# A nanobody against a DUF3227 domain protein

The starting design is a nanobody that sits against a mostly helical surface of a DUF3227 domain-containing protein from a Nitrososphaeria archaeon.

Target: MVDDELINREFIKNSIRSTLNTLLGETCLAALEFHLSNILGRDPYDVFCDSPRNFYEALQSIFGQGADKVLEVIFTTMAQRGLIKWVNPSQAASLLKAGDEASRTELLKLFKPEKVSER

Starting nanobody: DVQLVESGGGLVQAGGSLGLSCAASGTTISGSLVGWYRQAPGKQREMVATSYVGGITIYADSAKGRFTISRDNAKNTVYLQMNSLKPEDTAVYYCNYLKFEGLEKIAFYWGQGTQVTVSS

Modelled complex:
Amino acid sequence: MVDDELINREFIKNSIRSTLNTLLGETCLAALEFHLSNILGRDPYDVFCDSPRNFYEALQSIFGQGADKVLEVIFTTMAQRGLIKWVNPSQAASLLKAGDEASRTELLKLFKPEKVSER
Amino acid sequence: DVQLVESGGGLVQAGGSLGLSCAASGTTISGSLVGWYRQAPGKQREMVATSYVGGITIYADSAKGRFTISRDNAKNTVYLQMNSLKPEDTAVYYCNYLKFEGLEKIAFYWGQGTQVTVSS
């Protein structure tokens, strides 16, 4: 049990949602969220945290062969916004696709609150 | 230009069956989400069934076990087979294509609708 390794679930969910909102705008995001929820049966951002492979498979059912590129854009954008540690976007997407617990933990540990610092 | 043309609507007695089809032109359905929605008088449009890229299909609770969505990518057509029809199924039925071309190009296409009327 390590407090320093707590995953900030709400920060992660908010980071993904806000990034998608920036990329798509509210109307298109609502359509995406409807279909993700329809496929997954629950809040898609909870699924990202709990079962990232399932989240990826839902993206494939919506974007088809474009899903990998969509993920890379999402990760690149989150990194540019300071919401995750900088990683190669393809490597970040591979963590999401892997489906094992170690990869899930590594994926979620990429997220960090942006330091809003006066210095 | 994308055009969606529904057909197969009509008047049918309760307990009967009806097959709807929606032919697309100007796009291919293999890269799109395709679905059927319906709107009864005085009600909001609601999802009936959606077929996703890669073959997953999802149904509204009111349609499960009675309706079947299918697609034929070679004919660029989506179908809704409706069995065991009830008066509550009376509505205008619309096909919908949702096309994602990256995160910047997301477009919705709707057909003009076909009326289904189920009488006792």
């Amino acid at each position: 049990m390590v407090d320093d390794e707590l995953i900030n679930r709400e920060f992660i969910k908010n980071s993904i949602r806000s990034t998608l909102n920036t990329l798509l705008g509210e109307t298109c995001l609502a359509a995406l969220e409807f279909h993700l929820s329809n496929i997954l049966g629950r809040d898609p951002y909870d699924v990202f945290c709990d079962s990232p492979r399932n989240f990826y498979e839902a993206l494939q059912s919506i974007f088809g062969q474009g899903a990998d590129k969509v993920l890379e854009v999402i990760f690149t954008t989150m990194a540019q916004r300071g919401l995750i540690k900088w990683v190669n976007p393809s490597q970040a997407a591979s963590l999401l696709k892997a489906g094992d617990e170690a990869s899930r933990t590594e994926l979620l540990k990429l997220f960090k609150p942006e330091k809003v610092s006066e210095r | 230009d994308v055009q969606l043309v529904e057909s197969g609507g009509g008047l049918v007695q309760a307990g009967g069956s009806l097959g709807l089809s929606c032919a697309a032109s100007g796009t291919t359905i293999s890269g799109s989400l395709v679905g059927w929605y319906r709107q009864a008088p005085g009600k909001q449009r609601e999802m009936v069934a959606t077929s996703y890229v890669g073959g997953i299909t999802i149904y509204a609770d009111s349609a499960k076990g009675r309706f079947t969505i299918s697609r034929d990518n070679a004919k660029n057509t989506v179908y809704l087979q409706m069995n065991s029809l009830k008066p509550e199924d009376t509505a205008v039925y619309y096909c919908n294509y949702l096309k994602f071309e990256g995160l910047e190009k997301i477009a919705f296409y709707w057909g003009q609708g076909t009326q289904v009327t189920v009488s006792s």

Numbering is sequential along each chain, not by an antibody scheme. The nanobody's CDR2 lies against target H35, N38, I39 and the stretch from S61 to G64. CDR3 covers a largely hydrophobic patch, CDR1's L33 meets target H35 and I62, and framework M47 rests on target F34.

All structures and effects here are computed, not measured, so real binding may differ. Each variant carries substitutions in the nanobody and is compared with the parent, the best design so far.

## F108E

What happens when CDR3's F108 becomes glutamate?

Prediction: Affinity increases, and F108E is carried forward. Neither side chain touches the target steadily, so the contacts do not explain the gain.

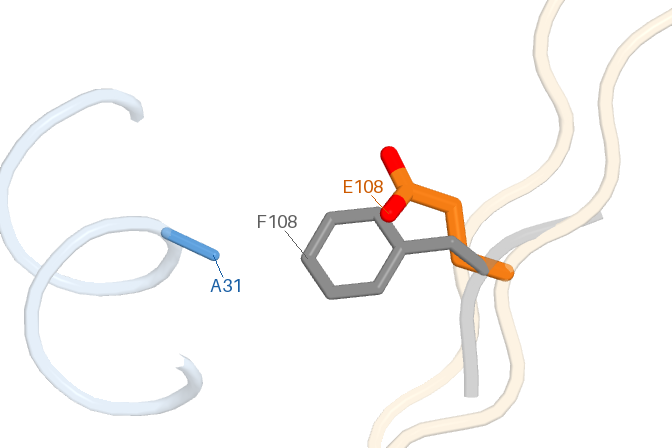
F108E near target A31, with the old side chain gray, the new one orange and the target blue. Each close-up shows one of several predicted models, with close polar atoms joined by dashes; a bond that most other predictions lack is treated as absent in the text.

## Y52F and L98V

What follows from Y52F in CDR2 with L98V in CDR3?

Prediction: Expected affinity falls sharply, and no reliable binding mode emerges. The parent's Y52 hydrogen-bonds to target H35 and N38 while packing against H35, I39, S61 and I62; L98 only grazes H35. Phenylalanine's missing hydroxyl is a plausible cause, though L98V may contribute.

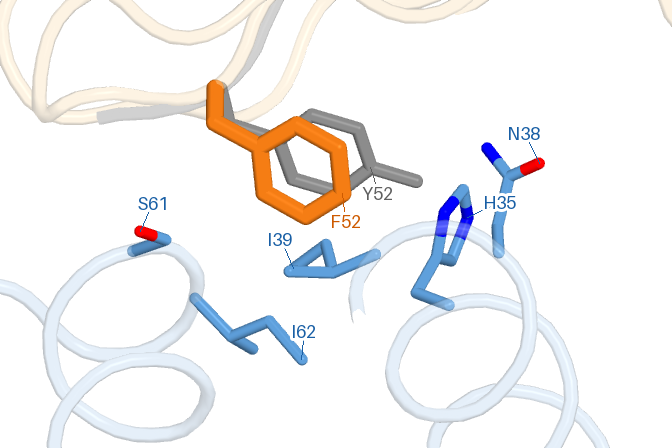
Y52F overlaid on the parent's pose, with target H35, N38, I39, S61 and I62.

## Y52W and F100Y

How does this pair of aromatic exchanges fare?

Prediction: The pair greatly diminishes modelled binding, leaving the pose uncertain. Tryptophan replaces Y52's hydroxyl-bearing ring with a bulkier one. Tyrosine adds a polar group where CDR3's F100 contacts hydrophobic target A31, L32, I62 and F63. Either could be responsible.

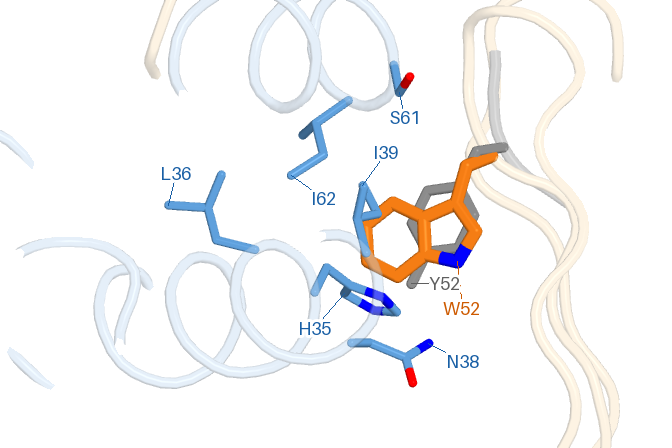
Y52W overlaid on the parent's pose, with target H35, N38, I39 and I62.

## V53Q and L103Y

What if CDR2 takes glutamine and CDR3 takes tyrosine?

Prediction: A large drop in affinity is expected, with no dependable pose. In the parent, V53 forms a backbone hydrogen bond with target S61 and packs against S61 and G64. L103 nestles among target L23, L24, F63, V70 and V73. Both substitutions add polarity to packed positions, and their effects cannot be separated.

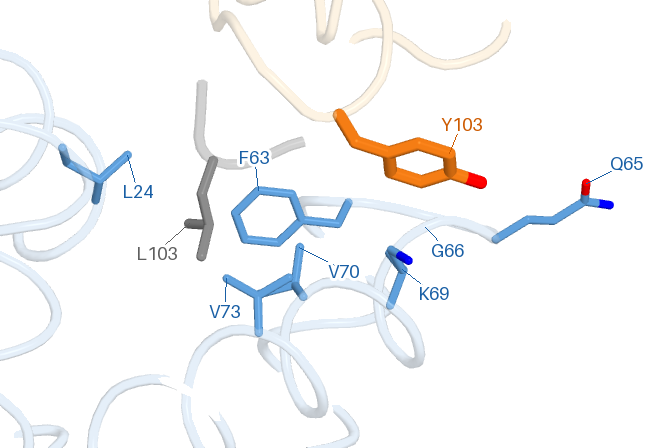
L103Y overlaid on the parent's pose, with target L24, F63, V70 and V73.

## Y52Q and I56Q

What do two glutamines do in CDR2?

Prediction: They are expected to reduce affinity severely, and the model cannot settle on a placement. Glutamine can hydrogen-bond but lacks Y52's broad ring. I56 merely brushes target S61, making position 52 the likelier cause.

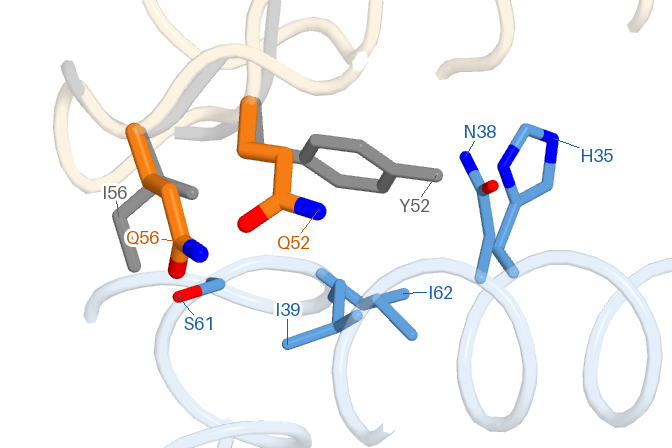
Y52Q and I56Q overlaid on the parent's pose, with target H35, N38, I39, S61 and I62.

## Y52Q and L98I

And when Y52Q is paired with L98I?

Prediction: Computed affinity decreases steeply, again without a trustworthy pose. L98I is a mild exchange at the edge of target H35, so suspicion falls on the shared Y52Q.

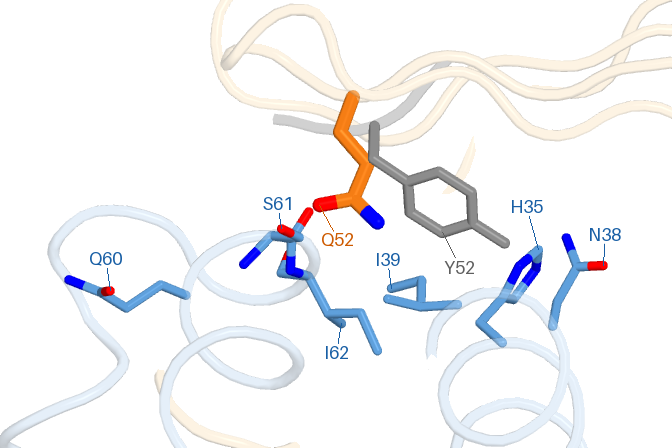
Y52Q overlaid on the parent's pose, with target H35, N38, I39, S61 and I62.

## T50S and F100M

What comes of T50S in CDR2 alongside F100M?

Prediction: Binding is predicted to diminish greatly, and the pose becomes unreliable. T50 only skims target H35 and N38. Flexible methionine may fill F100's hydrophobic site less well than a flat ring, but neither substitution is tested alone.

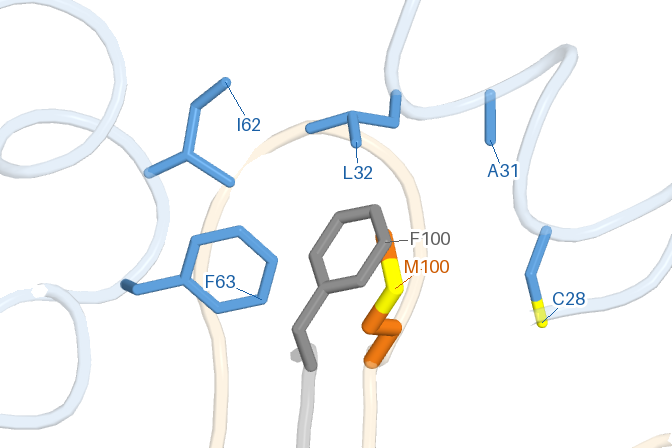
F100M with target C28, A31, L32, I62 and F63.

## L33P

What does proline do in CDR1?

Prediction: It is expected to reduce affinity sharply. Leucine reaches target H35 and I62, whereas proline keeps only I62. Nanobody I58 also loses target I39, although I106 gains target L24 and F63. Proline's short reach and constrained backbone may shift the fit.

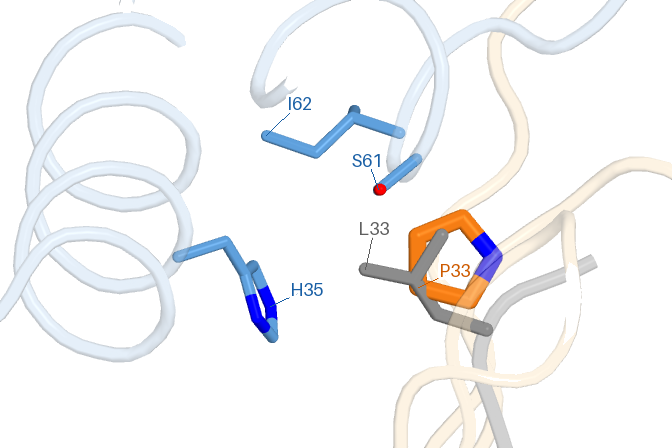
L33P with target H35, S61 and I62.

## L98I and G102D

How does CDR3 respond to isoleucine and aspartate?

Prediction: Modelled affinity decreases by a wide margin. Position 98 still grazes target H35. G102 lightly touches target F63 and V70, while aspartate retains only F63, and nanobody I58 loses target I39. A charge beside this hydrophobic patch, or lost glycine flexibility, could explain the result, though L98I is not excluded.

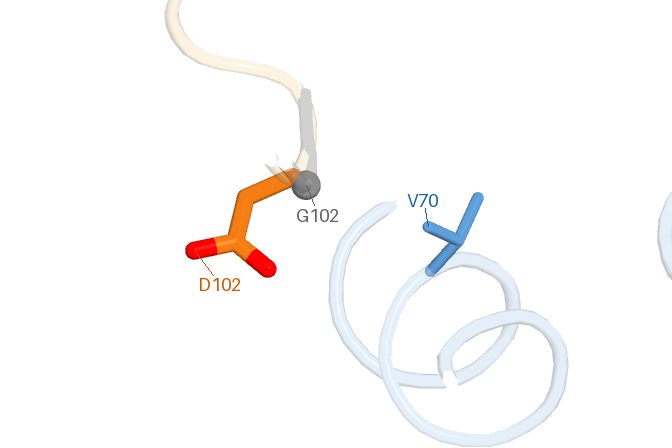
G102D beside target V70.

## Y52R

What happens with arginine alone at position 52?

Prediction: Expected affinity drops steeply, and no convincing pose remains. Arginine offers hydrogen-bond donors, but its charged, flexible chain probably cannot copy tyrosine's fit against target H35, I39 and I62.

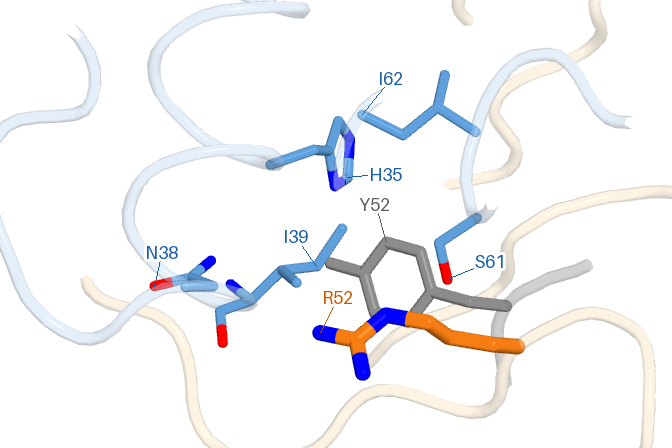
Y52R with target H35, N38, I39, S61 and I62.

## L33Q and V53I

What about glutamine in CDR1 with isoleucine in CDR2?

Prediction: Together they are predicted to diminish binding greatly, leaving the placement in doubt. L33Q puts an amide where leucine meets target H35 and I62, while V53I adds bulk beside target S61 and G64. The polarity change is more drastic, but neither is isolated.

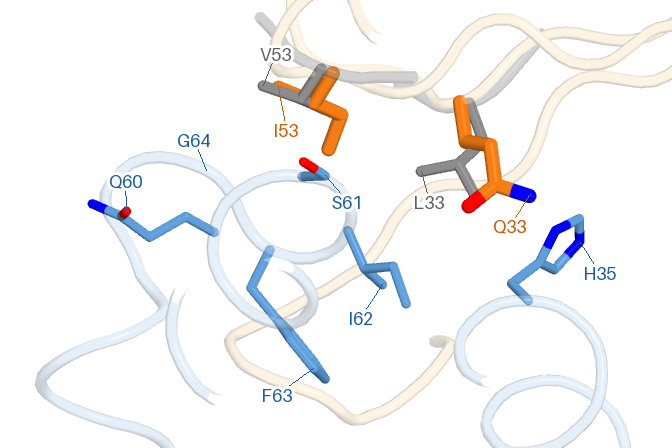
V53I and L33Q overlaid on the parent's pose, with target H35, S61, I62 and G64.

## Y52L

How does leucine fare at position 52?

Prediction: Computed affinity decreases sharply, with no credible pose. Leucine is hydrophobic but cannot supply the side-chain hydrogen bonds to target H35 and N38. Taken together, the variants here suggest that both tyrosine's ring and its hydroxyl matter.

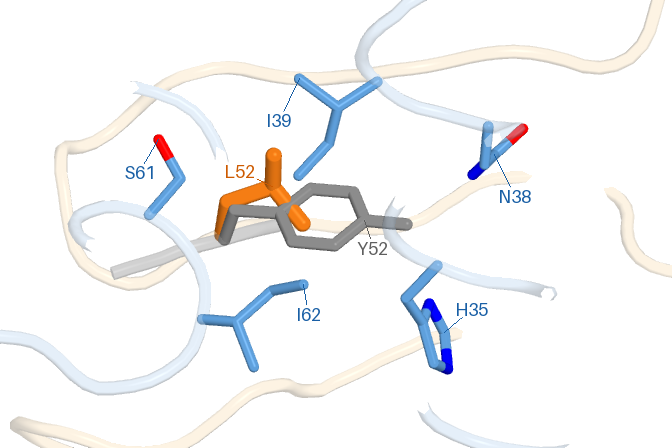
Y52L overlaid on the parent's pose, with target H35, N38, I39, S61 and I62.

## V53L and I56K

What follows from leucine and lysine in CDR2?

Prediction: The pair is predicted to boost binding and joins F108E in the parent. L53 preserves the backbone hydrogen bond to target S61 and the packing against S61 and G64, and now reaches F63. K56 lightly touches target I39 as well as S61. Leucine's extra hydrophobic contact may help, but the credit belongs to the pair.

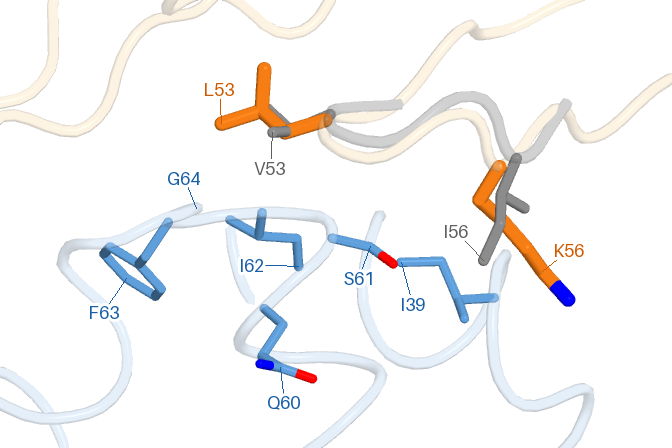
V53L and I56K with target I39, S61, F63 and G64.

## F100N

What happens when asparagine replaces F100?

Prediction: Modelled affinity decreases. Asparagine hydrogen-bonds to the backbone of target I62 and keeps F63, but gives up packing against A31, L32 and I62. Nanobody L103 loses target L23, while K56 and I106 gain packing against target I39 and F63, respectively. The additions apparently cannot repay the lost hydrophobic surface.

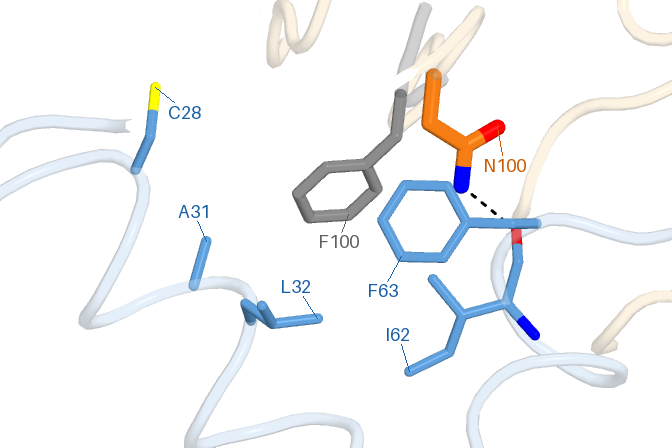
F100N with target A31, L32, I62 and F63.

## I106L

What does exchanging isoleucine for leucine do in CDR3?

Prediction: Expected affinity is essentially unchanged, so the parent keeps I106. Both isomers rest on target C28, which suggests some latitude in shape. Nanobody K56 gains packing against target I39 without evident benefit.

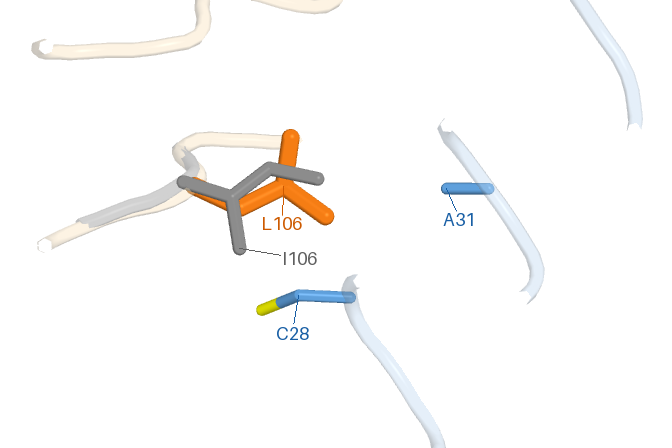
I106L with target C28 and A31.

## L33P and L103F

How does L33P fare alongside L103F?

Prediction: The combination is expected to reduce affinity. Proline again loses target H35, which nanobody L98 now packs against. F103 keeps leucine's contacts with target L20, L23, L24, V70, V73 and I74 but loses F63, and nanobody F100 loses target A31. The penalty is smaller than for L33P alone, but the parent differs, so phenylalanine cannot be credited.

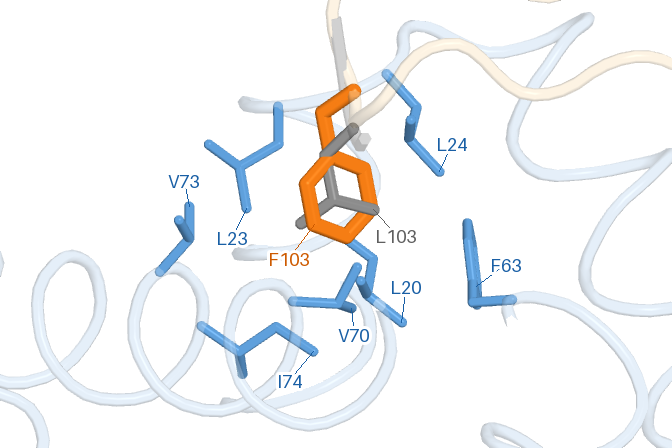
L103F with target L20, L23, L24, F63, V70, V73 and I74.

## F100W

What does tryptophan do at position 100?

Prediction: Computed affinity stays about level, and F100 is retained. Tryptophan contacts the same target residues, A31, L32, I62 and F63, so the site seems to accommodate a larger aromatic without rewarding it.

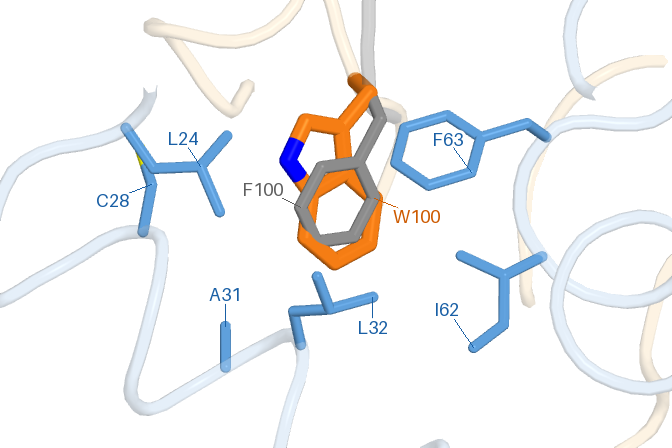
F100W with target A31, L32, I62 and F63.

## What this target wants

The best design carries V53L, I56K and F108E. Its predicted affinity is far above the starting design's, and its interface is modelled with confidence.

Final nanobody: DVQLVESGGGLVQAGGSLGLSCAASGTTISGSLVGWYRQAPGKQREMVATSYLGGKTIYADSAKGRFTISRDNAKNTVYLQMNSLKPEDTAVYYCNYLKFEGLEKIAEYWGQGTQVTVSS

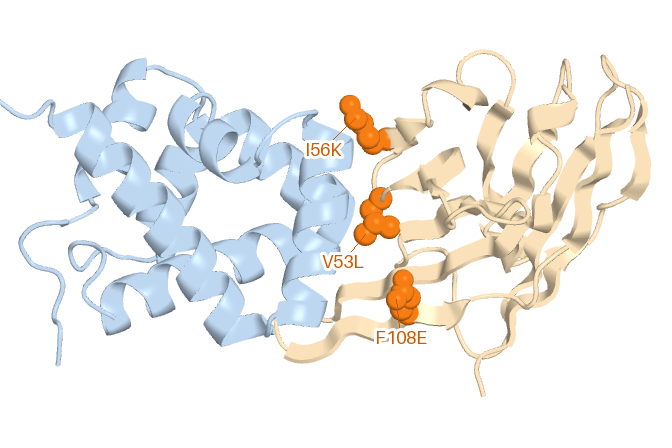
The final complex, target pale blue and nanobody pale orange, with substituted side chains as orange spheres.

The predictions favor tyrosine at nanobody position 52, hydrogen-bonding to target H35 and N38 while packing against I39 and I62. Beside it, they favor L53, with its backbone bonded to target S61 and its side chain reaching F63, tested together with K56. Nanobody L33 covers target H35 and I62, supported by I58 on target N38 and I39 and M47 on target F34, the latter two positions never varied.

In CDR3, the predictions favor hydrophobic side chains: phenylalanine or tryptophan at 100, leucine at 103 in the patch around target L24, F63 and V70, and isoleucine or leucine at 106 against target C28. Glutamate is preferred to phenylalanine at 108, for reasons the contacts leave open.

They argue against replacing Y52, placing proline at 33, or trading the ring at 100 for a small polar group. Polar or charged substitutions at 33, 53, 102 and 103 also look risky, although that evidence comes only from paired changes.